The target was a ketosteroid isomerase-like protein from Pseudonocardiaceae. Its binding site combined a pocket lined by aromatic and aliphatic side chains with surrounding helices and loops that carried several charged residues.

Target sequence: MSATPTEVMYALIDGVTGKKWDDLPPLYAEDTVVEHPMNTPRATVLRGREALRRHFDSARDMPMDMSAHNIVVHQTTDPETVIGEFEYHVRPHGENTKEFVVRNIYVLTVRDGLILRSRDYADHLAFAVGMDRLTPLVEALQRA

Starting sequence of the 63-residue minibinder: VDLEDLIDYFKESTKGLSSPDFKNKKFVKRFVKNYYVEFAENEDLSIEELSEDIKISILSFFV

Modelled complex:
């Protein structure tokens, strides 16, 4: 009856790459805990479905399109926990832009069809490079 | 830190930055507001420090 952890993994990936921002918060438990361990300037923890709603709301209007490729979902010894590896293929908006790849790993713990815990290991540096943000990012980090 | 003060400070402090991300005022205002709500309770940061964290976060942001 409830979506499996693997089904939730695919729904999350599809929702993100399809920019289905309003469909994403319902995938999470009310008391979800979501980590972005490789966030800049420091790792973050988002607690609760409303934190995820704000997170996805911040993603609106990002100037690029995405598709997911080479998705591999690994079962673990914990039946509630799955690991998804995949590539975002990112196409920046604008003239003379180049498509690039951002590799991602989700570690999801899913119960009753809802994400209880997530660790999202995104390649933030690859994204910054591909979106031509590296110089101002480095300058900002050095002043911090 | 007051949200409206942070928004005003951030707009002024990023005015000269060349990245097009900071020219999209709707995106910037939404991002600053959401960041503030989420992280304001960790308020040992000054307005300057918080503004710099937001700047970095925007430049490296991936969903």

All structures and changes in binding described here were predicted by computer, and none was measured in an experiment. In the starting model, the binder's second helix lay along target R54 to D61, its third helix met target R133 to L141, and its C-terminal tail reached into the pocket. Each variant was made by mutating the incumbent, the best binder up to that point.

The first variant combined N34F and V63K. Binder N34, in the second helix, had hydrogen-bonded to target D57, S58 and the R54 backbone, while the terminal V63 had rested against target W21, F56 and A59. Computed binding went down sharply. F34 touched target L46, R54, H55 and S58 without those hydrogen bonds, and K63 formed a salt bridge with target D120. Lost polar pairing and a charge in a largely nonpolar pocket were both plausible costs.

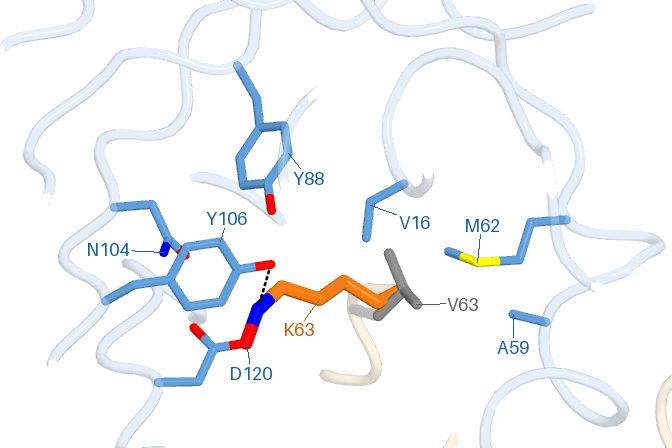
V63K is shown near target Y88, N104 and D120, with the old side chain gray, the new one orange and target residues blue. Throughout, dashed lines are the polar contacts of just the one model drawn; the text follows the consensus of the predictions, so the two can differ.

F62I changed a tail residue that had contacted target M66, Y88 and F127. Computed binding went up, and this variant became the incumbent. I62 kept Y88 and F127 and exchanged M66 for target V102 and H124, suggesting that a compact, branched side chain suited this part of the pocket better than a flat ring.

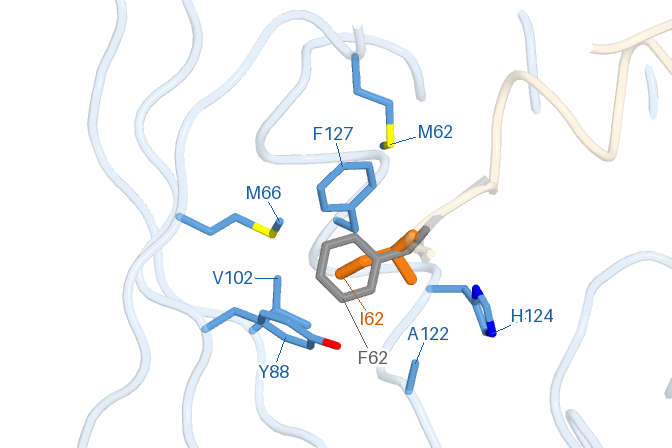
F62I is shown among target M66, Y88, V102, H124 and F127.

S57A and F61Y came together. Binder S57, in the third helix, had only grazed target T40, whereas F61 in the tail had lain against target H55, S58, A59 and M62. The pair lowered computed binding. A57 made no lasting contact, Y61 added hydrogen bonds to the backbone of H55 and A59, and binder I62 lost target Y88. The added bonds may have come at the expense of neighboring packing, although the mutations could not be judged separately.

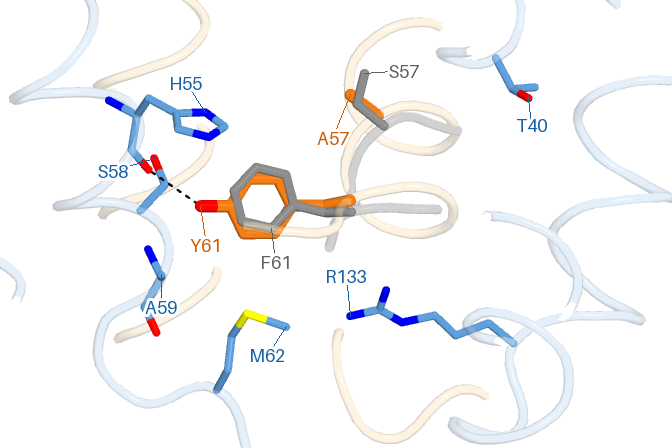
F61Y and S57A appear with target T40, H55, S58, A59 and M62.

K55M replaced a third-helix lysine that sat near the like charge of target R143. Computed binding stayed about level, and the mutation was not kept. M55 only brushed target A140 and R143, so any repulsion it relieved had probably been minor.

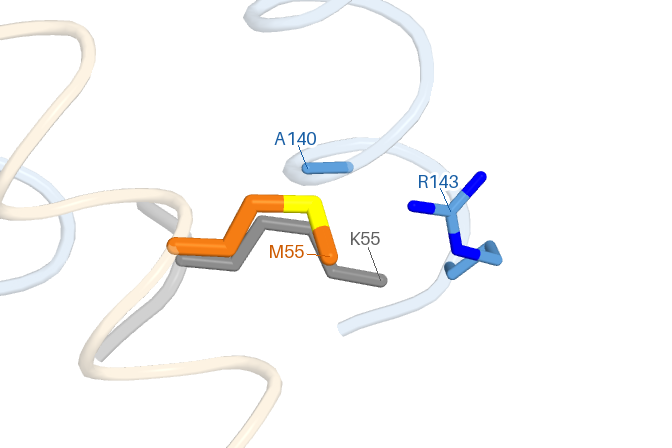
K55M is shown beside target A140 and R143.

In the second helix, E38M replaced a glutamate that touched target L46 and formed a salt bridge with target R54. Computed binding fell. Methionine leaned on target R54 and H55, but this packing apparently did not repay the loss of the charge pair.

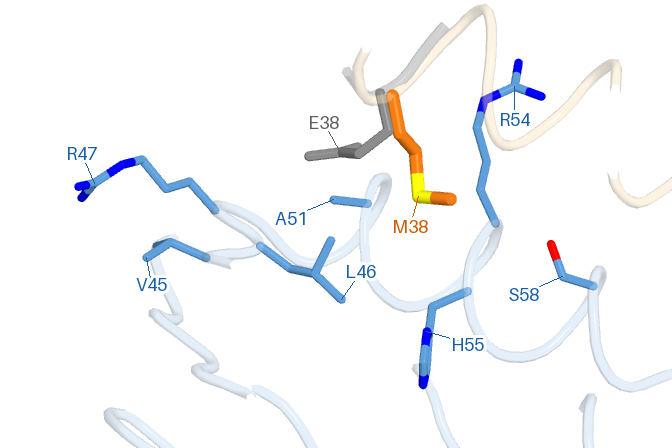
E38M appears with target L46, A51, R54 and H55.

I58Y altered a third-helix residue whose link to the target was a backbone hydrogen bond to R133. The variant lost ground in computed binding. That bond survived and peripheral contacts appeared, but binder N34 lost its hold on target R54, and binder E38 left target L46. The larger ring may have shifted how the binder's helices sat.

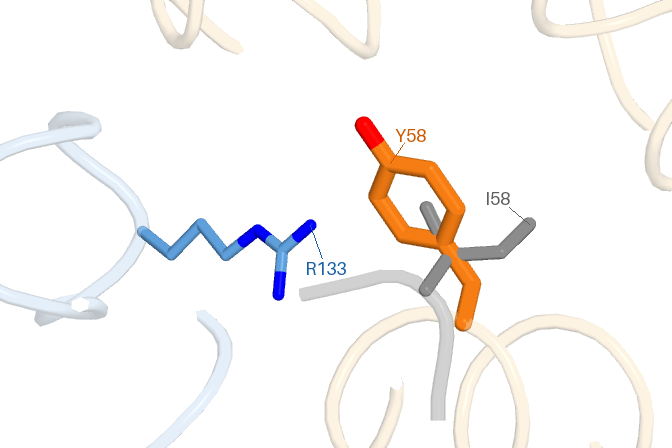
I58Y is shown next to target R133.

F27M exchanged a second-helix ring that rested on target M62 for a flexible chain. Computed binding was essentially unchanged, and the incumbent stayed. M27 touched target D61 as well as M62, suggesting that either nonpolar side chain could serve here.

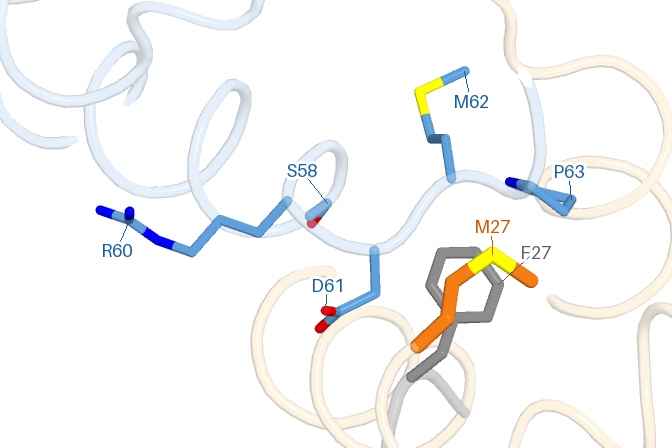
F27M appears near target D61, M62 and P63.

F61Y was then paired with V63P. In the incumbent, F61 lay against target H55, S58, A59 and M62, and V63 against target V16, W21, F56, A59 and M62. Computed binding rose, so both mutations joined F62I in a new incumbent. Y61 kept the ring's contacts and hydrogen-bonded to the backbone of H55 and A59. Binder P63 nestled against target W21, A59 and M64, with a backbone hydrogen bond to H55. Proline may have stiffened the tail in a shape that accommodated tyrosine, but neither mutation was tested alone.

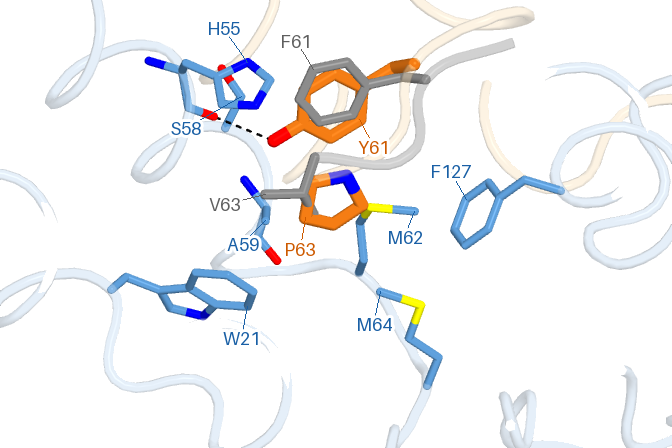
V63P and F61Y are shown with target W21, H55, A59, M62 and M64.

L59R and S60G changed the end of the third helix. L59 had contacted target R133, P136 and L137, while S60 had hydrogen-bonded to target N39 and, through its backbone, H124. Computed binding dropped steeply. R59 no longer reached L137, and G60 lost the bond to N39. A positive charge beside target R133 and a helix loosened by glycine could each have contributed.

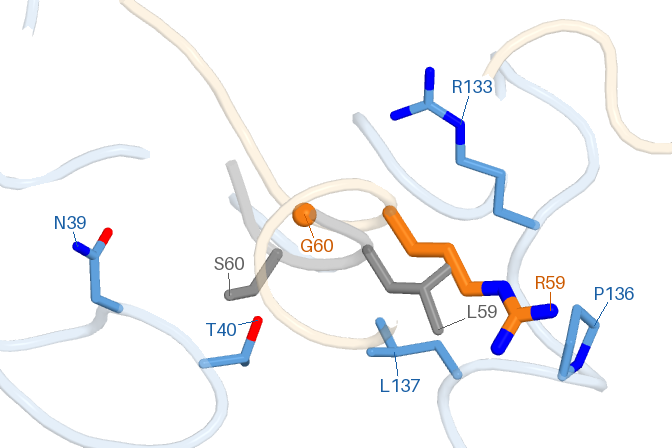
L59R and S60G appear with target N39, R133, P136 and L137.

S60V altered only that serine, the partner of target N39 and H124. Computed binding held steady, and serine was retained. Valine kept the backbone bond to H124 and traded the N39 bond for contact with target T40 and L137, apparently an even exchange.

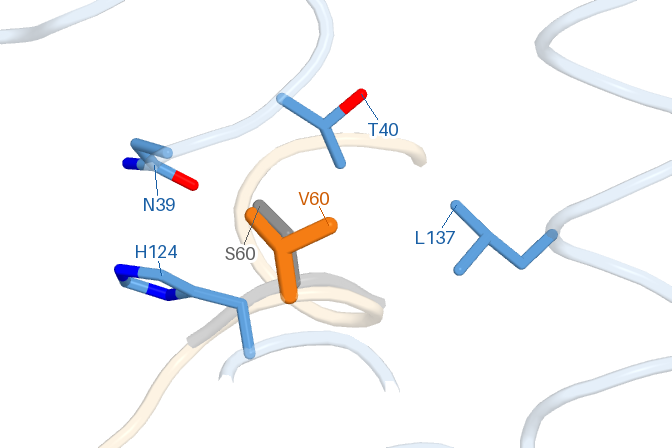
S60V is shown among target N39, T40, H124 and L137.

L59V shortened the leucine that lay on target R133, P136 and L137. A large fall in computed binding followed. Valine touched the same residues, so the local contacts did not explain the loss. Farther off, the binder's contacts from L17 to N24 rearranged, hinting that leucine's reach, or its greater preference for a helix, had helped seat the binder.

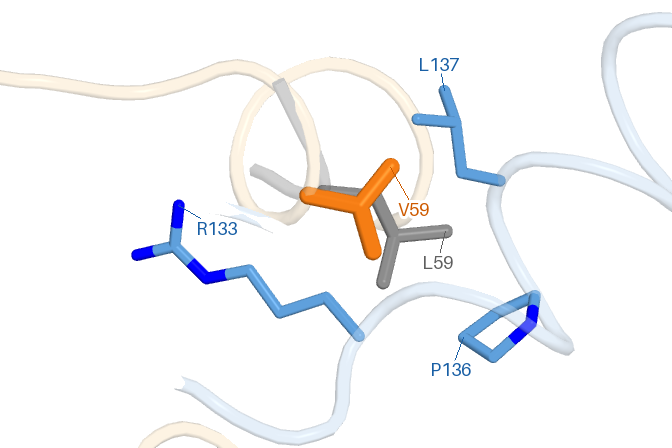
L59V appears against target R133, P136 and L137.

A40G removed the methyl group of a second-helix residue with no persistent target contact. Computed binding went down. Glycine likewise made none, although binder I62 lost target A122. The contacts offered little explanation, but glycine's flexibility may have destabilized the helix.

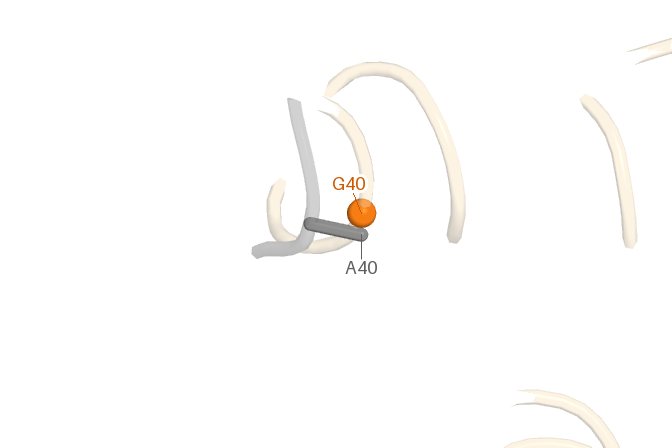
A40G is shown with no target residue close enough to be drawn.

E38D and I58L were introduced together. E38 had touched target L46 and A51 and paired with R54, and the I58 backbone had bonded to target R133. Computed binding declined. D38 preserved the salt bridge, while L58 merely skimmed R133 and binder S60 lost its bond to target N39. Either the shorter acid or a shift in the third helix could have been responsible.

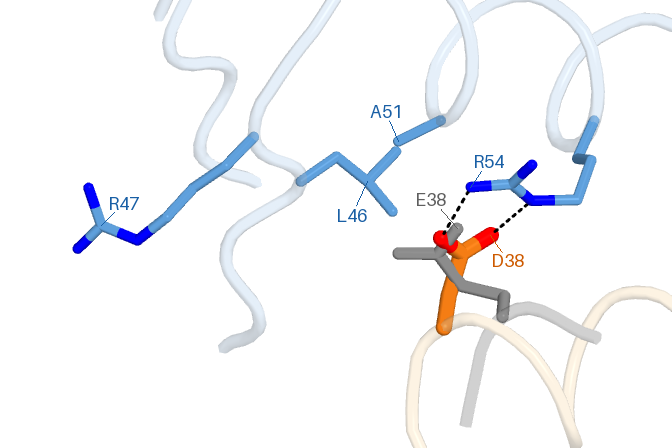
E38D is shown with target L46, R47, A51 and R54.

S19K and I62L changed a loop serine in faint contact with target D132, R133 and P136, and the tail isoleucine, now against target Y88, A122 and F127. Computed binding plunged. The variant could not be placed on the target with confidence, leaving no reliable contacts from which to tell which mutation mattered.

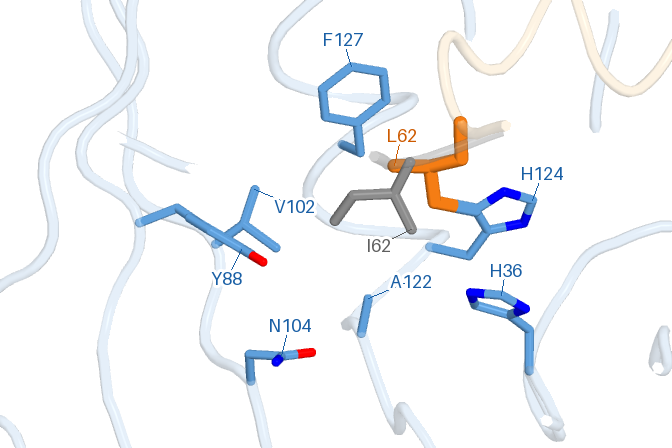
I62L appears with target Y88, V102, A122 and F127.

S57A was tried alone, at a serine that now had no stable contact with the target. Computed binding scarcely moved, and the incumbent stood. Alanine also stayed clear of the target. This hinted that the earlier loss with S57A and F61Y arose from tyrosine in a tail that still ended in valine, although the different backgrounds left that uncertain.

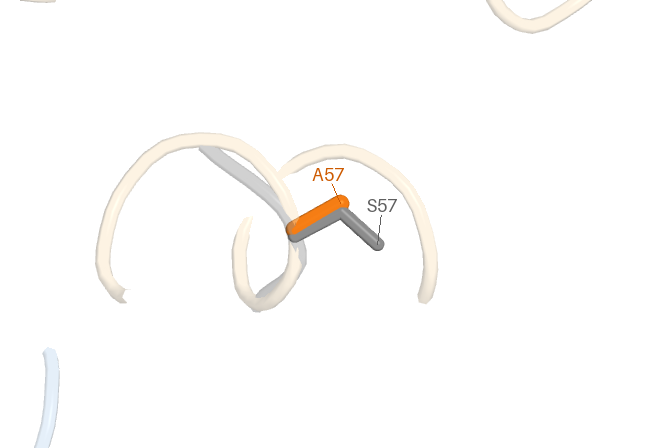
S57A is shown with no target residue near enough to appear.

R30E and E38Q altered charges along the second helix. R30 had formed salt bridges with target D57 and D61, and E38 with target R54. Together they drove computed binding far down. E30 faced the like charge of D57, and Q38 held R54 by a hydrogen bond in place of the salt bridge. Lost charge complementarity was the likely cause, despite a new bridge from binder K26 to target D61.

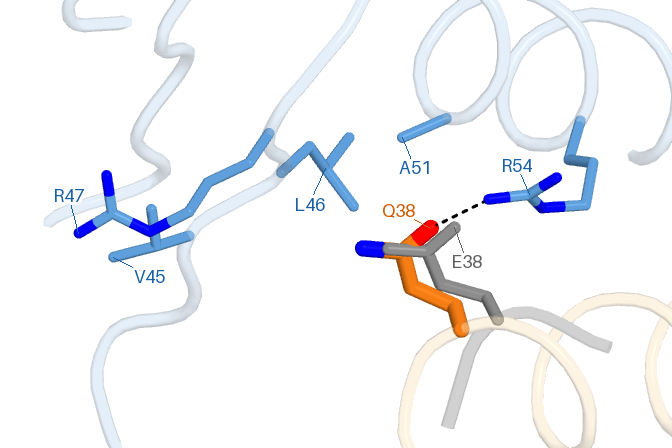
E38Q appears beside target L46, A51 and R54.

E38D, on its own, shortened the acid that met target L46, A51 and R54. Computed binding decreased. Aspartate retained those partners and the salt bridge, but binder P20, K26 and I58 lost contacts elsewhere. Charge alone seemed insufficient, and glutamate's extra length may have let it reach R54 without displacing the rest of the binder.

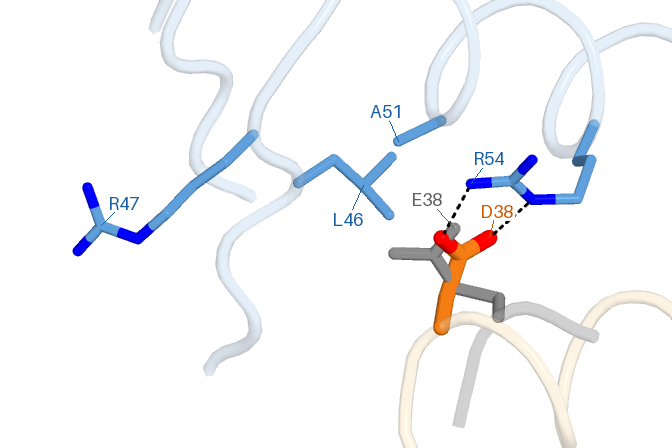
E38D is shown near target L46, R47, A51 and R54.

N34E put an acid in place of the amide that hydrogen-bonded to target D57, S58 and the R54 backbone. Computed binding went down by a wide margin. E34 lost that network and sat near the negative charge of D57. Repulsion probably added to the loss of the hydrogen bonds, which phenylalanine had also failed to supply.

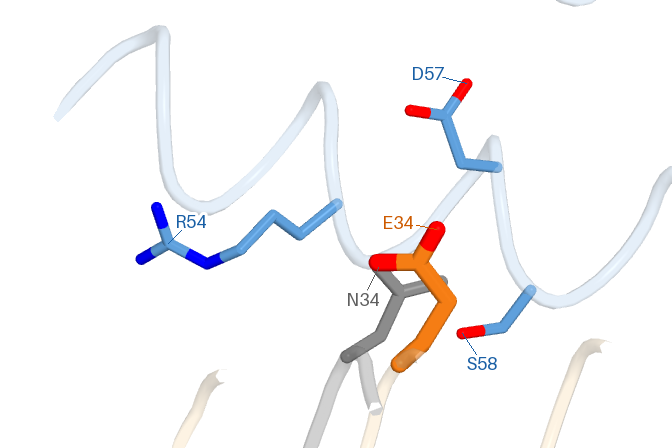
N34E appears with target R54, D57 and S58.

The best design overall carried F61Y, F62I and V63P. Its computed binding exceeded that of the start, and its interface was predicted with confidence.

Final sequence: VDLEDLIDYFKESTKGLSSPDFKNKKFVKRFVKNYYVEFAENEDLSIEELSEDIKISILSYIP

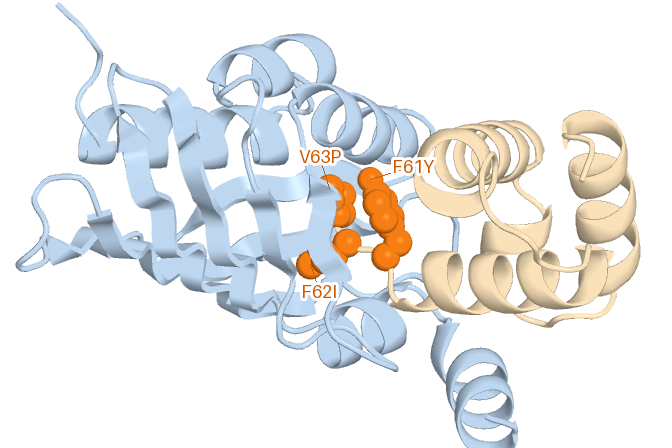
The whole final complex is shown with the target pale blue, the binder pale orange and the side chains that differ from the start as orange spheres.

The predictions favored a binder with a closely fitted, largely nonpolar tail: isoleucine at 62 against target Y88 and F127, and tyrosine at 61 paired with proline at 63 around target W21, H55 and A59. In the third helix they favored leucine at 59 on target R133, P136 and L137. The second helix fared best with polar groups matched in charge and length, namely asparagine at 34 for target D57 and S58, glutamate at 38 for target R54 and, on the evidence of a paired mutation, arginine at 30 for target D57 and D61.

Binder positions 27, 55 and 57 tolerated the replacements tried, as 60 did valine, without predicted gain. The predictions disfavored acids facing target D57, a shorter or uncharged residue at 38, valine at 59, tyrosine at 58 and glycine at 40. Variants with a positive charge at 59 or 63 also fared poorly, though each carried another mutation.